Biochemist: The target is a winged helix-turn-helix transcriptional regulator from Nitrospira sp.: MRDLVLDPQTFRVVFRAQAVFLTRLEFRLLEQLLECEGRLLYRQDLLNRVWGPQVSVEVRTVDSHIVRLRRKLQRLGDQSPTIETVWGVGYRIHSVNDSSASS

The starting minibinder is: QSLRELARKRRKELLKEMTKMIGEEAAKEAVDDFVDELEDPLGIKSEKALVKWFKLYAKNVPAVAKLSEKEKERILRYMKRLAAVYRAMQ

The predicted pose of the binder on its target:
């Protein structure tokens, strides 16, 4: 079984025995990154998916929320998923849970 | 001066009070989380929504959950002051 559990009702993320509380925005950013299964998401794509196309938000706002999200994920332990910055493009997540299939 | 300057002042006051109760690192995170909700167009837009948000936060964040009801009430009072400035900035 995958050890990463997302609770959309409380914005809690549980990894094995560790848990963190995310803001609504951090939780939605994490959902989008995980949904792409490690593929790259452009900053504009994250903005559109999380805030919606009708909300006027600067693209760099995504960056500040990603920084906070990354820090919270680190508290889940050194085996937890990590967010990579892809210079000039956007973000992707490295899911350690996907490597469990390499058994 | 401006409402933006008042918001910065209220944010610092909230941070200072929370630091006394839960330490600097946890306080910075809580204040950042709260301000994110205030600034989010889809986030906290009323005092009723603020109280609901804080109850959930205090229940699920250990550093805040361990505080007395008197301490939680004091934090909420500072949060309400900051939120009022954000509403006025509309």

Structural biologist: All the structures and binding changes here are computed predictions, not measurements.

Biochemist: If D32E goes into the binder, is the predicted complex more or less stable?

Structural biologist: About equally stable, so the starting design remains the current lead. D32, on binder helix 2, only grazes target R68, and the longer glutamate finds no steady partner.

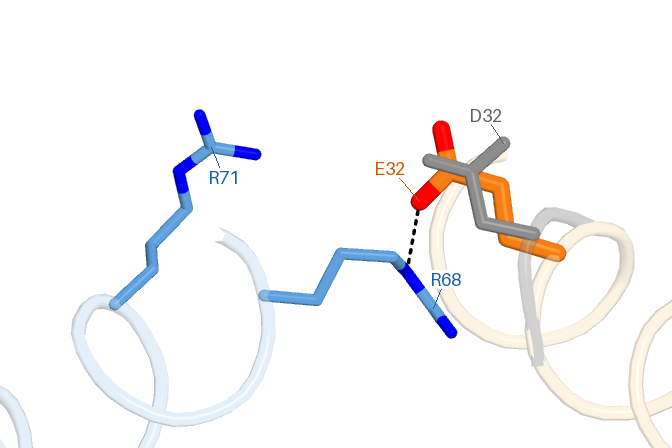
D32E, with the old side chain gray, the new one orange, and target R68 and R71 blue. Only one of the repeated predictions is pictured each time, with dashes for its possible hydrogen bonds; the discussion ignores those that don't recur across predictions.

Biochemist: Which direction does predicted binding move with D36N?

Structural biologist: It stays flat, and the variant is set aside. Binder D36 forms a salt bridge with target R68 but sits near the target's acidic E26. Neutral asparagine rests against target H65 and R68, so lost attraction may offset relieved repulsion. Binder N60 also gains contact with target R12.

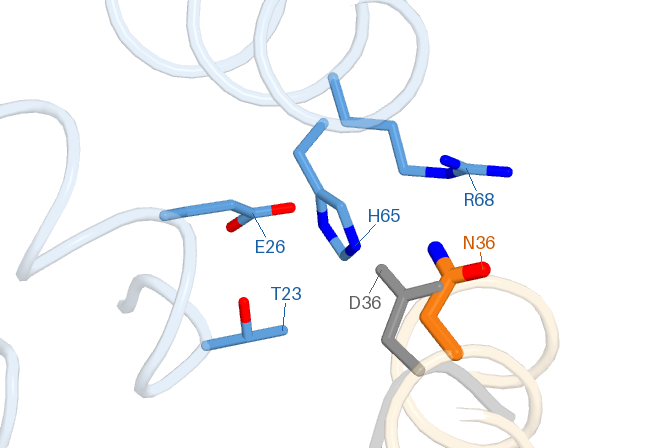
D36N with target T23, E26, H65 and R68.

Biochemist: Does E29Q enhance predicted binding?

Structural biologist: No, it reduces it. Binder E29 lies against target K72 and pairs with R75. With glutamine, the binder cannot be placed reliably. The two side chains are similar in size, which suggests the charge matters.

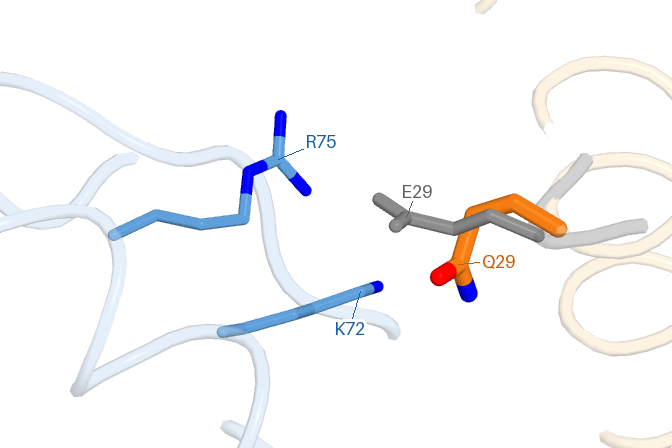
E29Q with target K72 and R75.

Biochemist: Is the modelled complex more or less stable with E29A/N60R?

Structural biologist: Far less stable, with no dependable binding arrangement. Alanine cannot bridge to target R75, and arginine adds bulk and charge where helix 3 of the binder meets target F21. Either could contribute.

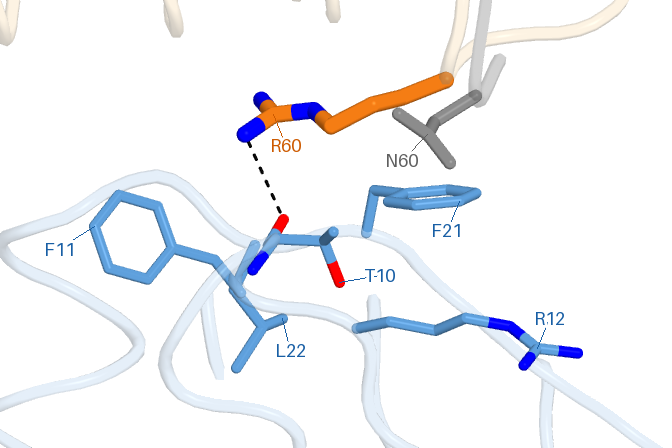
N60R with target T10, R12 and F21.

Biochemist: Where does predicted binding go with E29S/D32M/E37D?

Structural biologist: Downward, and the binder's placement becomes uncertain. It loses the acids facing target R75 and R68, and shortens E37, which hydrogen-bonds to the backbone of target R24. Their effects cannot be separated.

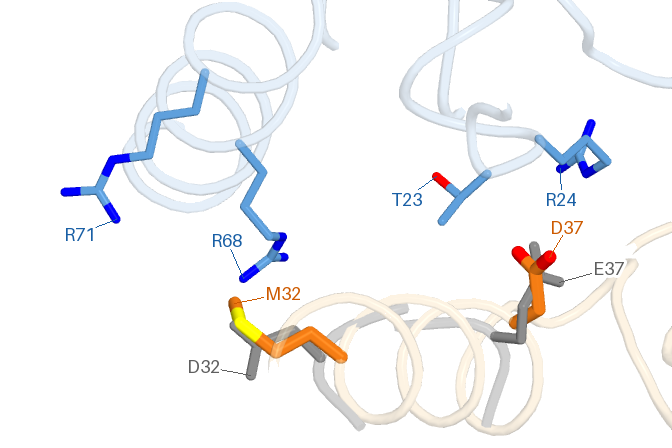
E37D and D32M with target T23, R24, R68 and R71.

Biochemist: Does D33Y/Y57W enhance binding?

Structural biologist: No, predicted binding falls sharply, and no clear docking emerges. Binder D33 touches target T23 and pairs with K72, while binder Y57 rests on target F21. Either larger ring might crowd its site.

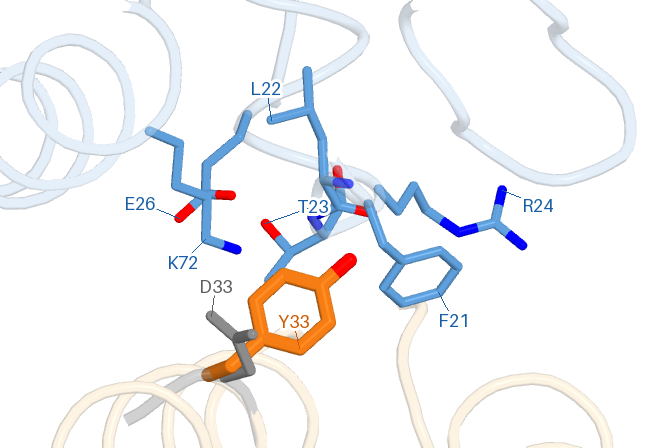
D33Y, overlaid on the earlier design's pose, with target T23, E26 and K72.

Biochemist: Would D36E/E37I/P41R make the complex more or less stable?

Structural biologist: Much less stable in the prediction, with no trustworthy placement. Isoleucine cannot accept the hydrogen bond from target R24's backbone, glutamate keeps a negative charge near target E26, and arginine replaces a loop proline that touches target V55. Any of these could hurt.

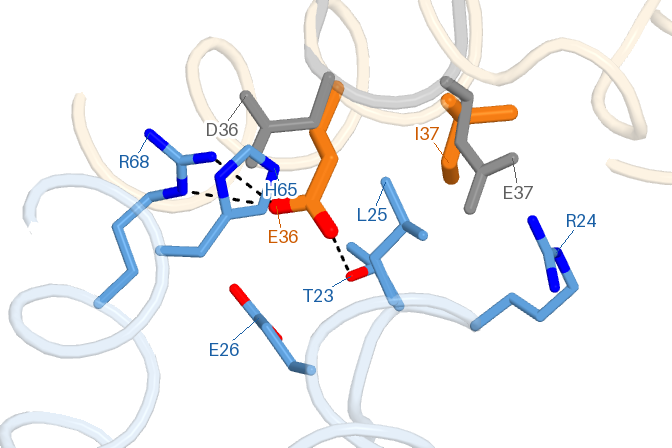
D36E and E37I with target R24, E26, H65 and R68.

Biochemist: Which way does predicted binding move with D33Y alone?

Structural biologist: Steeply downward, again without a reliable arrangement, so this substitution is damaging even without Y57W. Although binder D33 lies near target E26, its compact size and salt bridge to target K72 probably outweigh that repulsion.

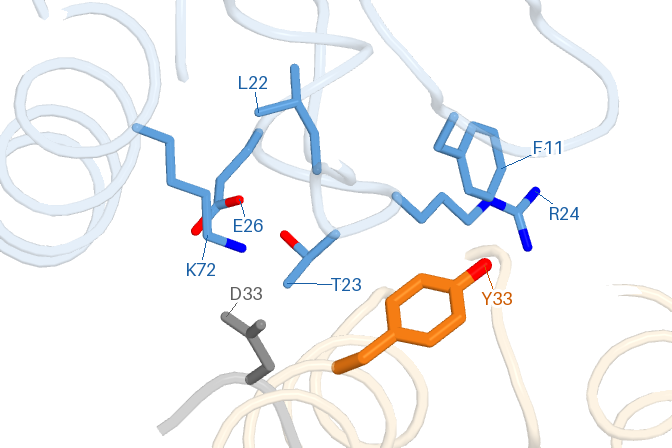
D33Y with target T23, E26 and K72.

Biochemist: Does D36S enhance predicted binding?

Structural biologist: Yes, greatly, and it becomes the current lead. Serine gives up the bridge to target R68, escapes the repulsion from E26, and just brushes target T23, L25, H65 and R68. Binder L42 now meets target R24. Asparagine also removes the charge but brings no gain, so serine's smallness probably helps the helix settle.

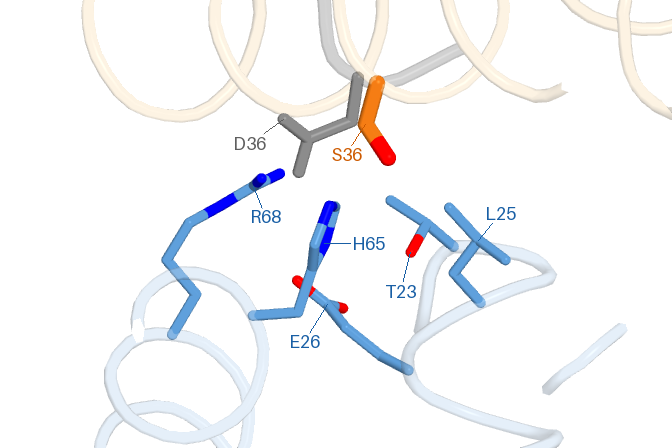
D36S with target T23, L25, E26, H65 and R68.

Biochemist: With D40T/N60R added to that lead, is the modelled complex more or less stable?

Structural biologist: Far less stable. In the lead, binder loop residue D40 pairs with target R24 and touches L25; threonine keeps only the L25 contact. Binder R60 stays on target F21 and hydrogen-bonds to T10's backbone, but binder L56 leaves both residues, and L42 leaves target R24. Binder R11 also nears the like-charged target R68. These changes seem to outweigh new contacts from binder D32 to target R68 and binder S36 to target T23, though neither substitution can be blamed alone.

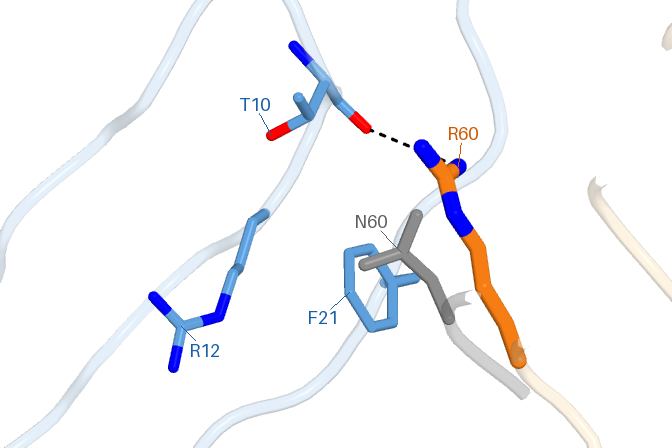
N60R with target T10, R12 and F21.

Biochemist: Which direction does E37A/D40E/L56Q take predicted binding?

Structural biologist: Sharply downward, leaving the docking unresolved. Alanine removes E37's hold on target T23 and the R24 backbone, glutamate lengthens the acid paired with target R24, and glutamine makes the leucine site against target T10 and F21 polar. Each is a plausible cost.

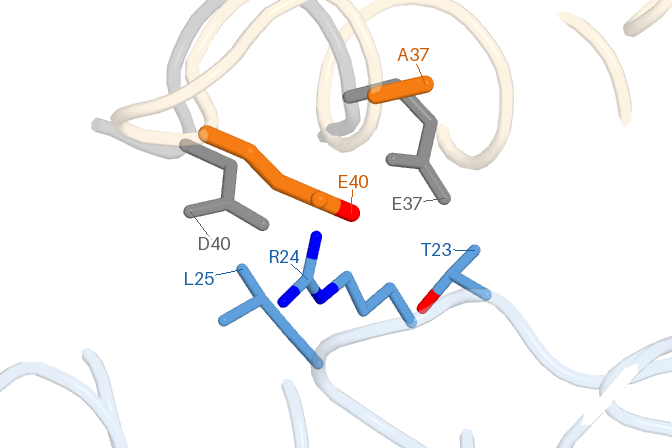
D40E and E37A with target T23, R24 and L25.

Biochemist: Does A27G/Y78E enhance binding?

Structural biologist: Yes, it is predicted to, and both substitutions join D36S in the current lead. Neither binder position, 27 in helix 2 or 78 in helix 5, touches the target steadily before or after, so the contacts don't explain the gain.

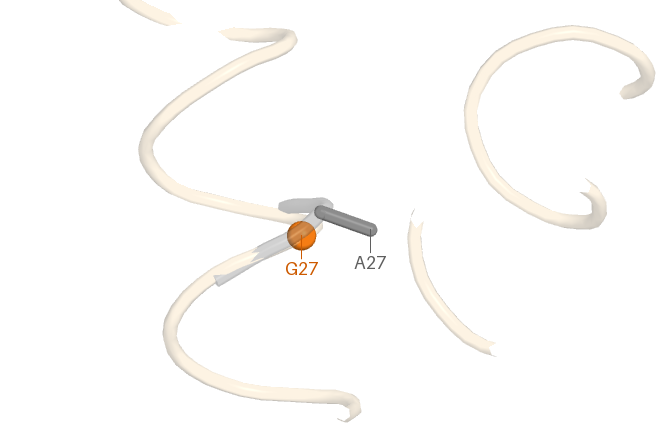
A27G, with no target residue close enough to draw.

Biochemist: Would E25I/E29K/E37D leave the predicted complex more or less stable?

Structural biologist: Much less stable, with no convincing placement. Binder E25 only skims target R71, but lysine at 29 puts positive charge where an acid faces target K72 and R75. Aspartate at 37 may also fall short of target R24's backbone. The charge reversal is a likely contributor, though it isn't isolated.

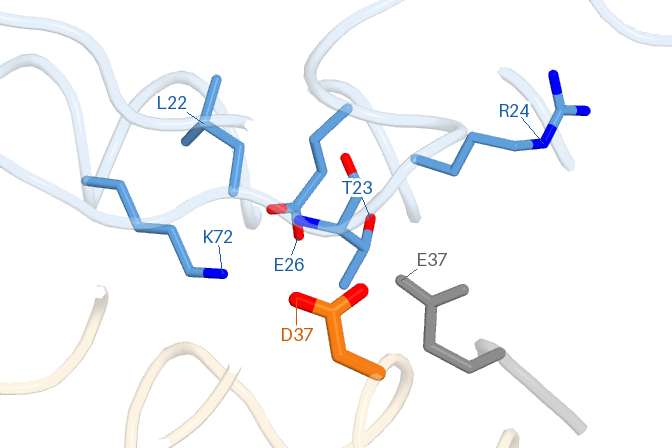
E37D, overlaid on the earlier design's pose, with target T23 and R24.

Biochemist: Where does predicted binding move with D32E on the current lead?

Structural biologist: Essentially nowhere, so the lead stands. Glutamate trades a glancing contact with target R68 for a salt bridge with R71, while binder N60 loses touch with target R12. An added salt bridge need not bring a net gain.

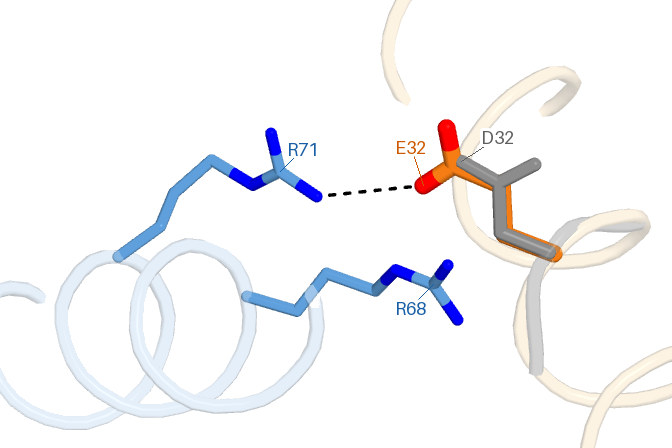
D32E with target R68 and R71.

Biochemist: Does R11A/K48A enhance predicted binding?

Structural biologist: No, it reduces it. These positions, in binder helices 1 and 3, have no steady target contact before or after, so the interface offers no explanation.

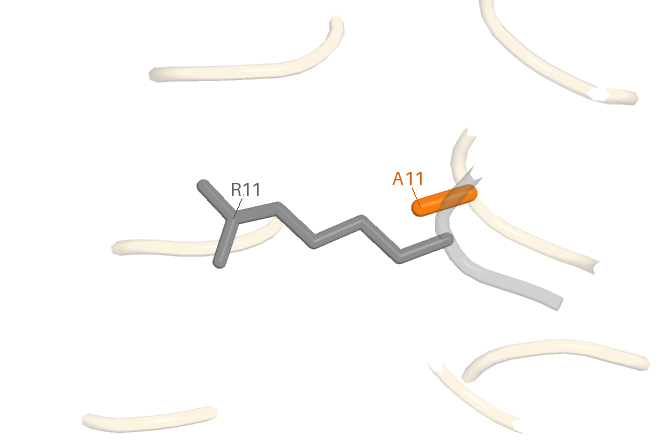
R11A, with no target residue near enough to show.

Biochemist: Is the modelled complex more or less stable with D32E/F34V/L42K?

Structural biologist: More stable, and this becomes the current lead. Binder E32 again swaps target R68 for a bridge to R71, position 34 makes no steady target contact either way, and loop residue K42 lies against target R24 as leucine does. Since D32E alone is neutral, the gain presumably needs one or both of the others, though the contacts don't show how.

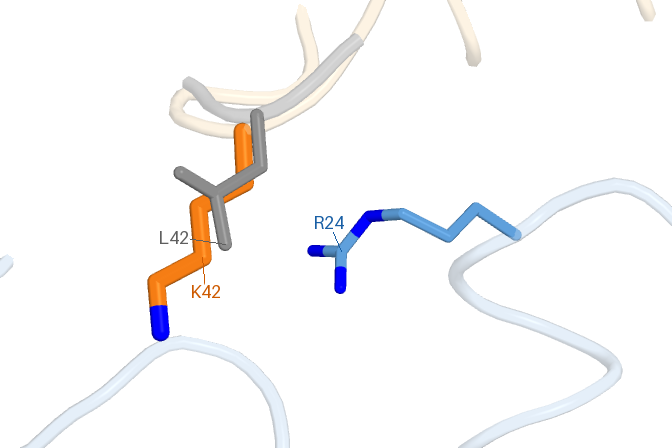
L42K with target R24.

Biochemist: Which way does predicted binding go with Y57F?

Structural biologist: It stays level, and the lead keeps tyrosine. Either ring rests on target F21, suggesting the hydroxyl adds little. Binder W53 also reaches target F21, without evident benefit.

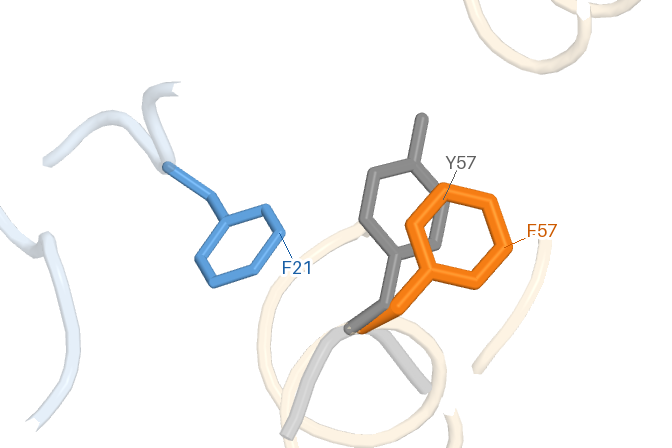
Y57F with target F21.

Biochemist: Which design comes out best overall?

Structural biologist: The one carrying A27G/D32E/F34V/D36S/L42K/Y78E, which has a confidently modelled interface and is predicted to bind far better than the start: QSLRELARKRRKELLKEMTKMIGEEAGKEAVEDVVSELEDPKGIKSEKALVKWFKLYAKNVPAVAKLSEKEKERILREMKRLAAVYRAMQ

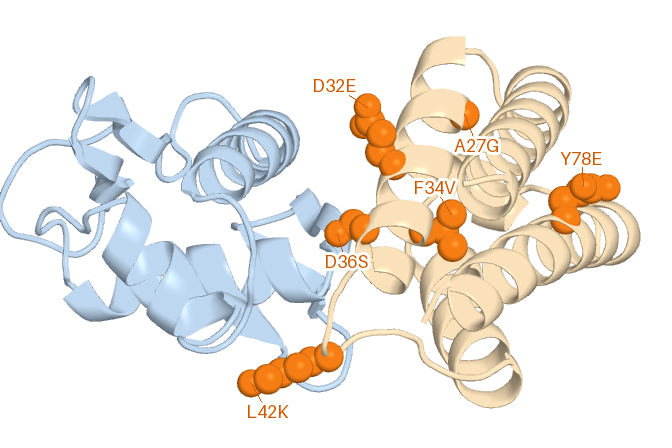
The final complex, with the target pale blue, the binder pale orange, and side chains that differ from the start as orange spheres.

Biochemist: What does this target want from a binder?

Structural biologist: The predictions favor acids along binder helix 2 and the following loop, facing a largely basic surface: E29 for target R75, D33 for target K72, and D40 for target R24, with E37 reaching that arginine's backbone. Binder E32 pairs with target R71 but adds little alone. Position 36, near target E26, is the exception, doing best with small, neutral serine. Binder L56, Y57, N60 and V61 gather around target F21, where tyrosine and phenylalanine serve equally at 57.

The predictions disfavor neutralizing binder E29 or putting a bulky ring at 33. Replacing E37 or D40, or placing arginine at 60, also looks risky, though that evidence comes only from combined substitutions.